Client: The target is bacterial large ribosomal subunit protein bL21: MFAVIKTGGKQYSVTAGDTITVMALEGAAGDKITFDEVLFVGAEGSAKIGAPLVAGASVTGEIAEQARSPKTLSFKKRRRQNSKRKRGHRQDLTIVRITGIEAGA

The starting minibinder is: PPHDAELAARLSPEMKETVTIVAEVMSRRGRARGRSAERVIRDMRRIAVENLSSDRARSVTAFARRLVRELMQ

This is the structural model for those sequences.
């Protein structure tokens, strides 16, 4: 059984036992979370497609880690010394272990 | 065919996004299991008919047909 969820404006194909990295969610490592935006649930011999969401479906997970994306640094060389801007942007990310999928009604 | 293009154009952006994601998932699994594009399209049509109104199911099927054939090249 697998599902496709939407969270943080992105979509993920998941099965129980998978680990996914999503845009930052509130919580600490060990906290349980539920994704209620399920676009698709696939099981052996059957499937449900959302329009846009599958009614009653949810995906459960556990926060494994709060992390940051790898820093991507573009080279910037400033000729003027009147800039005090800080550069370097990293996104906060949440690593989630998928524990279960509820197919809904 | 022009009929498929007209049907596909009737989908909302949300439904197009959903169908695109599903087509990608089904195509990846179909390739992993050695299934043809035609079989994957048939499965997507069955899913649409089971879950959507007749008009919406036809639009989803037309859109998915193009996506699946492109994704399974």
């Amino acid at each position: 059984m697998f599902a496709v969820i939407k969270t943080g404006g992105k979509q993920y194909s998941v099965t129980a036992g998978d680990t996914i990295t999503v845009m930052a969610l509130e919580g600490a490592a060990g906290d349980k979370i539920t994704f209620d935006e399920v676009l698709f649930v696939g099981a052996e011999g059957s499937a449900k497609i959302g329009a846009p969401l599958v009614a009653g479906a949810s995906v459960t997970g556990e926060i494994a880690e709060q992390a940051r994306s790898p820093k991507t640094l573009s080279f910037k060389k400033r000729r003027r010394q009147n800039s005090k801007r800080k550069r370097g942007h990293r996104q906060d990310l949440t690593i989630v272990r998928i524990t279960g999928i509820e197919a809904g009604a | 065919p022009p009929h498929d293009a007209e049907l596909a154009a009737r989908l909302s952006p949300e439904m197009k996004e959903t169908v695109t994601i599903v087509a990608e998932v089904m195509s990846r699994r179909g390739r992993a299991r050695g299934r043809s594009a035609e079989r994957v399209i048939r499965d997507m049509r069955r899913i649409a008919v089971e879950n959507l109104s007749s008009d919406r199911a036809r639009s989803v099927t037309a859109f998915a047909r193009r996506l699946v054939r492109e994704l399974m090249q």

Consultant: All structures and binding effects here are computed, not measured, and may be mistaken.

Client: The binder's Met15 rests on target Ala51, and its Arg29 on target Phe2. Is predicted binding better with valine in place of Met15 and leucine in place of Arg29?

Consultant: No, it's worse, and the start remains the incumbent. No reliable pose emerges, and neither substitution can be blamed alone.

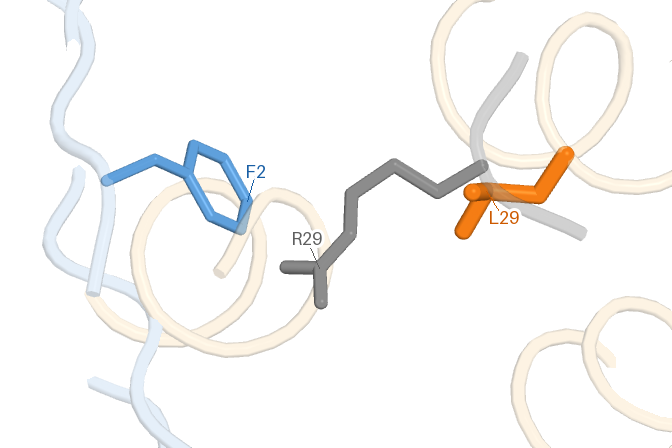
Leucine in place of Arg29 near target Phe2, overlaid on the earlier pose, with the old side chain gray, the new orange and target residues blue. Only one of the repeated predictions is pictured each time, with dashes for its possible hydrogen bonds; the text goes by what most predictions agree on, which may be fewer bonds.

Client: Binder Thr18 grazes target Leu39, Ile49, Gly50 and Pro52. Does isoleucine in its place enhance predicted affinity?

Consultant: No, it's greatly diminished, with no dependable pose. The site may not accommodate a larger, nonpolar side chain.

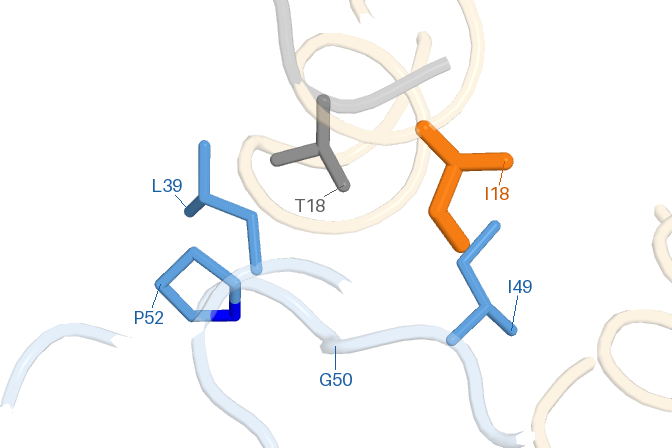
Isoleucine in place of Thr18, on the earlier pose, near target Leu39, Ile49, Gly50 and Pro52.

Client: Binder Glu17 forms a salt bridge with target Lys6 and a hydrogen bond with target Gln11. Can a design with leucine there out-bind the incumbent?

Consultant: No, it's predicted to fall far short, and its placement is uncertain. Leucine probably suits these polar neighbors poorly.

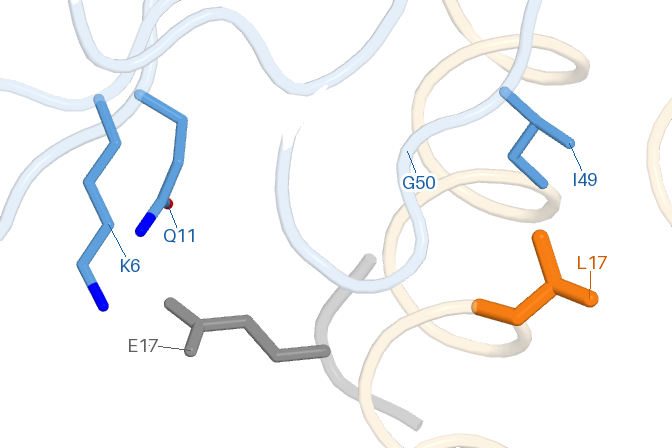
Leucine in place of Glu17, on the earlier pose, near target Lys6 and Gln11.

Client: Explain what proline in place of the lightly touching Thr18 does to binding.

Consultant: It impairs predicted binding, leaving no trustworthy pose. Proline lacks both threonine's hydroxyl and a backbone amide hydrogen, and may distort the binder's second helix.

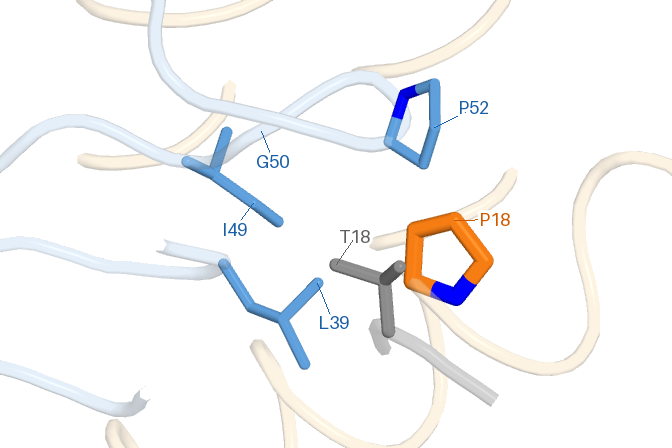
Proline in place of Thr18, on the earlier pose, near target Leu39 and Ile49.

Client: Is binding better with aspartate in place of Met15, which lies against target Ala51?

Consultant: Better, yes, as modelled, and this becomes the incumbent. Asp15 makes no lasting contact, but the pose shifts: binder Glu14 gains packing and a salt bridge with target Lys6, plus a backbone hydrogen bond to target Gln11. The benefit seems indirect.

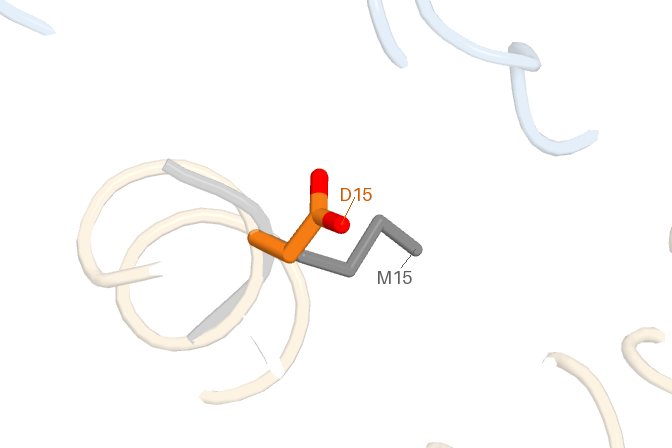
Aspartate in place of Met15, with the old binder overlaid on the new pose.

Client: Arg56, in the binder's fourth helix, brushes target Gly50 and Ala51. Does tyrosine in its place enhance affinity?

Consultant: No, predicted affinity is diminished. Tyrosine finds no stable contact, and so small a change in contacts hardly explains the loss.

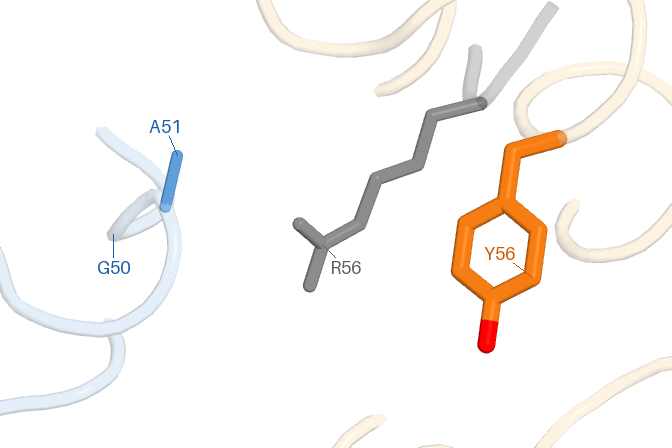
Tyrosine in place of Arg56, near target Gly50 and Ala51.

Client: Binder Glu17 now leans on target Gln11, and binder Arg29 on target Phe2. With lysine in place of Glu17 and asparagine in place of Arg29, can the design out-bind the incumbent?

Consultant: No, it falls far short in prediction, without a reliable pose. Target Lys6 might repel the lysine, but the two effects aren't separated.

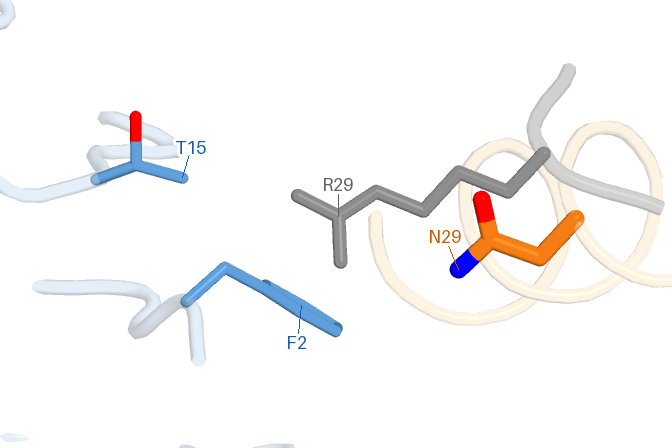
Asparagine in place of Arg29, near target Phe2 and Thr15.

Client: Binder Thr18 now meets target Leu39 and hydrogen-bonds to target Gln11 through both backbone and side chain. Explain what asparagine in its place does.

Consultant: It severely impairs modelled binding, and the pose is uncertain. Polarity alone seems insufficient; threonine's compact shape and hydroxyl position probably both matter.

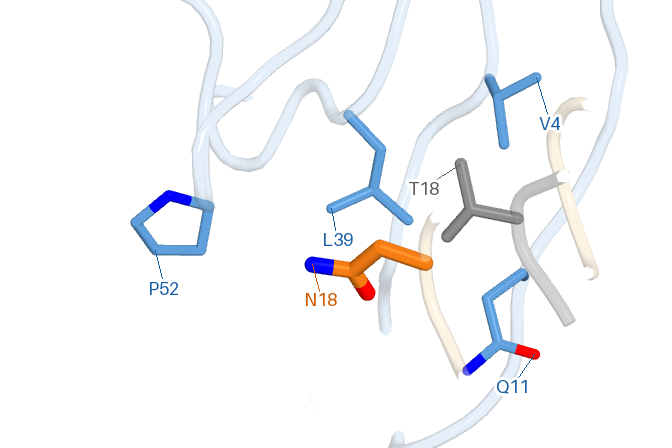
Asparagine in place of Thr18, near target Val4, Gln11 and Leu39.

Client: Asn51, in the binder's third helix, hydrogen-bonds to target Ala47's backbone and lies against target Lys48 and Ile49. Is binding better with phenylalanine there?

Consultant: No, it's predicted to be far worse, with no convincing pose. The ring cannot make that hydrogen bond and may crowd the target strand.

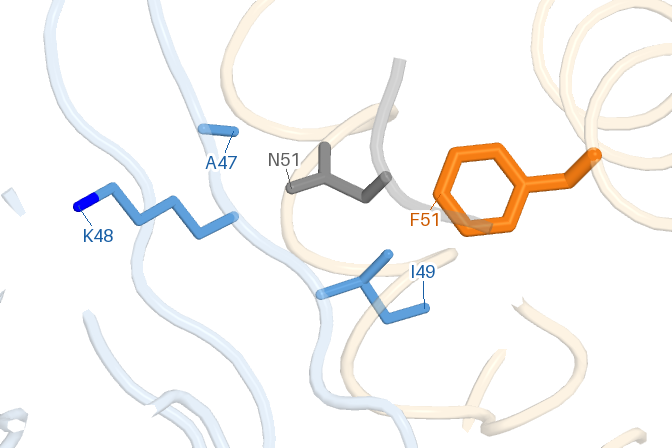
Phenylalanine in place of Asn51, on the earlier pose, near target Ala47, Lys48 and Ile49.

Client: Binder Arg56 skims target Gly50 and Ala51, while binder Thr61 has no regular partner. Do methionine in place of Arg56 and isoleucine in place of Thr61 enhance affinity?

Consultant: No, computed affinity is comparable, so the incumbent stays. Neither new residue holds a target contact, which may explain the tie.

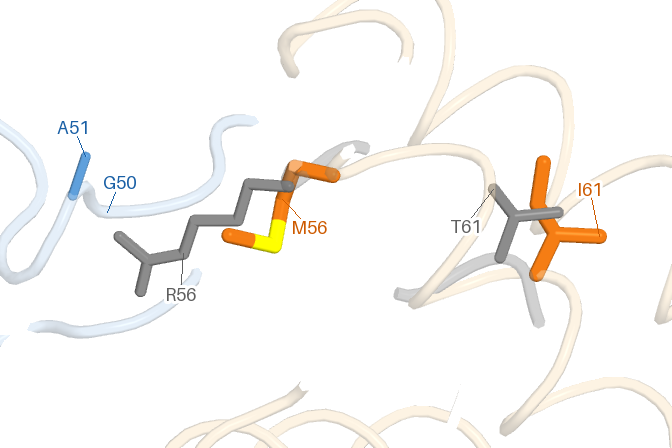
Methionine in place of Arg56 and isoleucine in place of Thr61, with target Gly50 and Ala51.

Client: Binder Thr18 bonds to target Gln11, and binder Val25 touches target Phe2. With valine in place of Thr18 and alanine in place of Val25, can the design out-bind the incumbent?

Consultant: No, it's expected to fall far short, with its pose unresolved. Valine keeps threonine's shape without the hydroxyl, and alanine offers less nonpolar surface; either loss could matter.

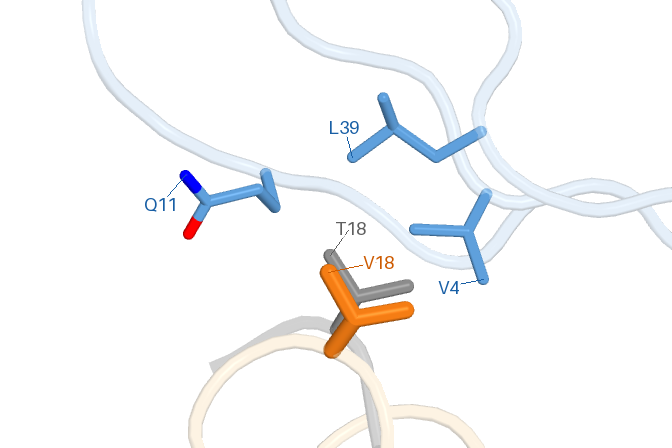
Valine in place of Thr18, near target Val4, Gln11 and Leu39.

Client: Leu52, in a binder loop, sits against target Ile49. Explain what tyrosine in its place does.

Consultant: It impairs predicted binding. Tyrosine keeps that contact, but the pose shifts. Binder Met26 settles on target Phe2, while binder Glu14 loses target Lys6 and Gln11, which probably outweighs the gain.

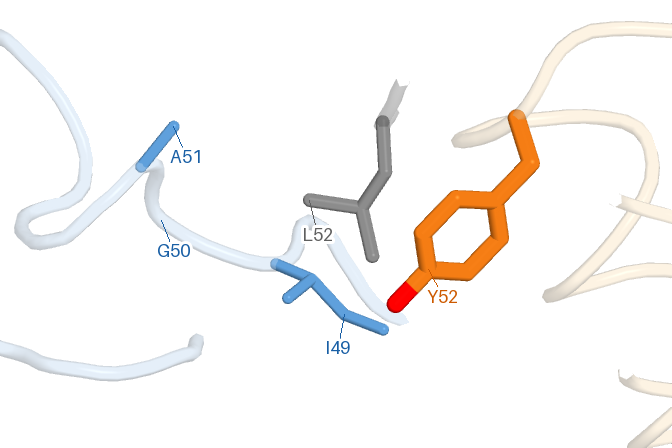
Tyrosine in place of Leu52, near target Ile49, Gly50 and Ala51.

Client: Is binding better with tyrosine in place of Glu14, which salt-bridges target Lys6 and makes a backbone hydrogen bond with target Gln11?

Consultant: No, it's modelled as worse. The ring lies against target Lys6, Leu39 and Pro52, but that packing apparently cannot replace the polar interactions.

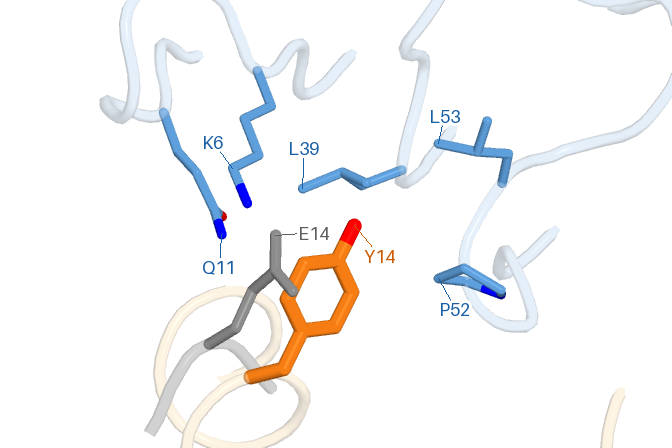
Tyrosine in place of Glu14, near target Lys6, Gln11, Leu39 and Pro52.

Client: Met26, in the binder's second helix, only just reaches target Phe2. Does phenylalanine in its place enhance affinity?

Consultant: Yes, predicted affinity is greatly enhanced, making this the incumbent. The ring nestles against target Phe2, Phe40, Ala43 and Glu44, probably covering this aromatic patch better than flexible methionine. Binder Val22 also gains target Phe2, binder Arg29 trades that residue for a salt bridge with target Glu44, and binder Glu17 hydrogen-bonds to target Gln11's backbone.

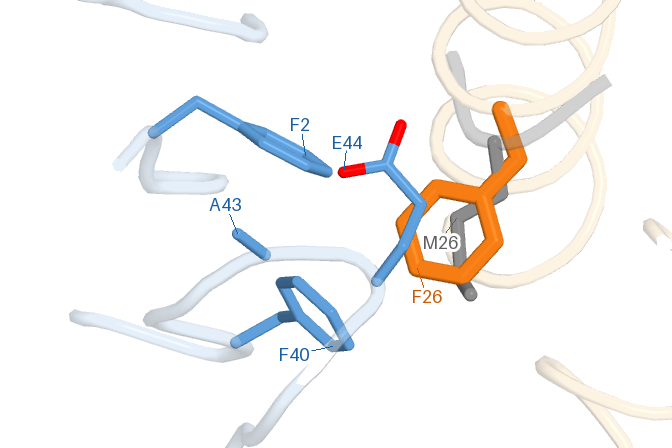
Phenylalanine in place of Met26, near target Phe2, Phe40, Ala43 and Glu44.

Client: Binder Arg56 now has no persistent target contact. Can a design with methionine in its place out-bind the incumbent?

Consultant: No, it's predicted to fall far short, with no dependable pose. The contacts don't explain why.

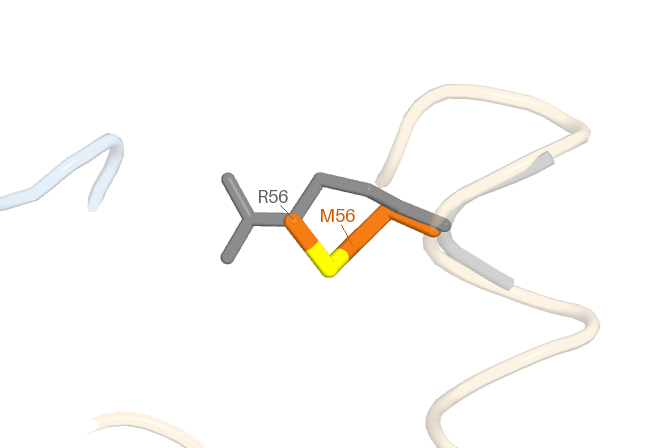
Methionine in place of Arg56, overlaid on the earlier pose.

Client: Explain what methionine in place of both Asp15 and Arg56 does, when neither old residue steadily touches the target.

Consultant: It enhances predicted binding, and both substitutions enter the incumbent. Met15 grazes target Ile49, Gly50 and Ala51, while Met56 holds no contact. Binder Thr18 gains packing against target Leu39, though some contacts elsewhere go, including binder Glu17's hydrogen bond. Since Met56 alone fares badly, Met15 appears to help here. Aspartate wins at that position earlier, so the preference seems to depend on context.

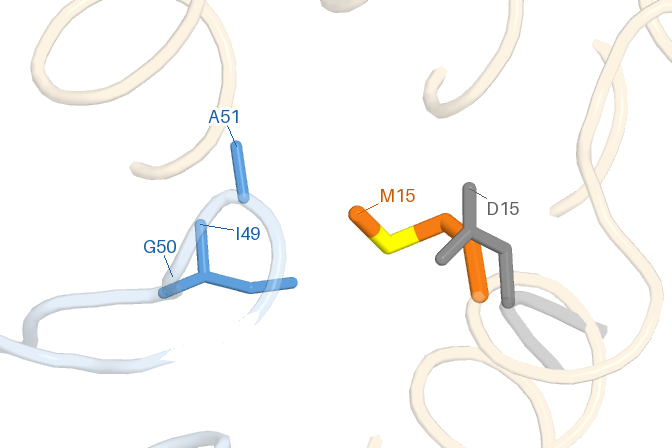
Methionine in place of Asp15, near target Ile49, Gly50 and Ala51.

Client: Binder Glu14 still engages target Lys6 and Gln11, and binder Asp43 brushes target Glu44. Is binding better with asparagine in place of Glu14 and isoleucine in place of Asp43?

Consultant: No, the prediction is far worse, with no clear pose. Losing the salt bridge is a plausible cause, though isoleucine may contribute.

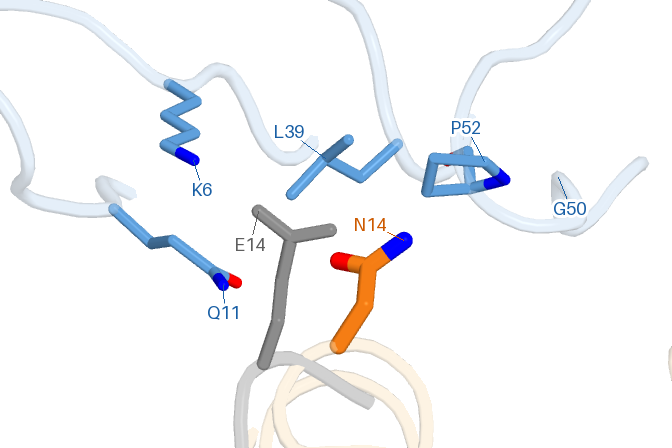
Asparagine in place of Glu14, on the earlier pose, near target Lys6 and Gln11.

Client: Does tyrosine in place of Glu17, which rests on target Gln11, enhance affinity?

Consultant: No, modelled affinity is sharply diminished. Tyrosine still touches target Gln11, but binder Glu14 and Thr18 each lose a hydrogen bond to it, suggesting that the bulky ring disturbs its neighbors.

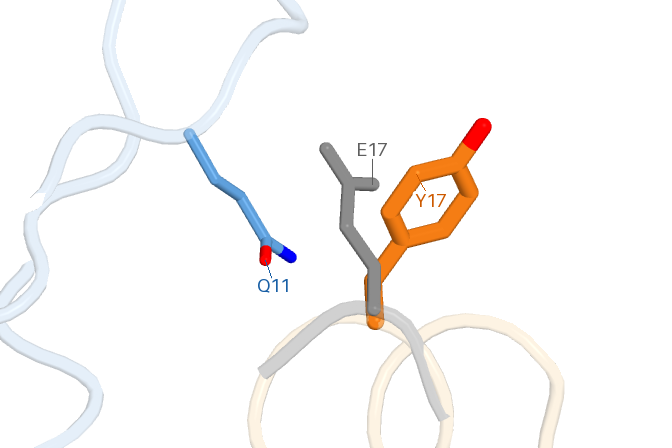
Tyrosine in place of Glu17, near target Gln11.

Client: Which design is best overall?

Consultant: The one with phenylalanine in place of Met26 and methionine in place of Arg56, with Met15 restored. Its modelled interface is confident, and it's predicted to bind far better than the start: PPHDAELAARLSPEMKETVTIVAEVFSRRGRARGRSAERVIRDMRRIAVENLSSDMARSVTAFARRLVRELMQ

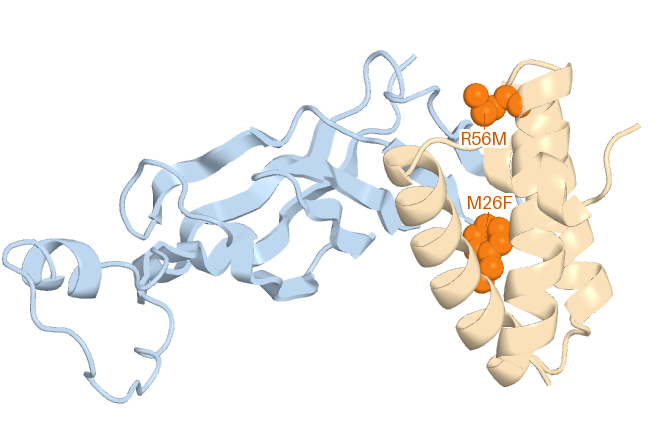
The final complex, with the target pale blue, the binder pale orange and the substituted Phe26 and Met56 as orange spheres.

Client: What does this target want from a binder?

Consultant: The predictions favor a second helix that serves two patches. At the polar one, they favor acidic Glu14 facing target Lys6, with Glu17 and the small, hydroxyl-bearing Thr18 beside target Gln11. At the nonpolar one, binder Ile21, Val22, Val25 and especially aromatic Phe26 cover target Val4, Phe2 and Phe40.

Alongside, the binder's basic Arg29 and Arg33 pair with target Glu44, its Arg46 and Asn51 hydrogen-bond to target backbone, and its aliphatic Ile47 and Leu52 meet target Ile49. Several of these roles rest on modelled contacts alone.

The predictions disfavor replacing Thr18, giving up either glutamate, or putting aromatic rings at binder positions 51 and 52. Binder positions 15 and 56 need judging together: alongside Phe26, Met56 is favored with Met15 but not with Asp15.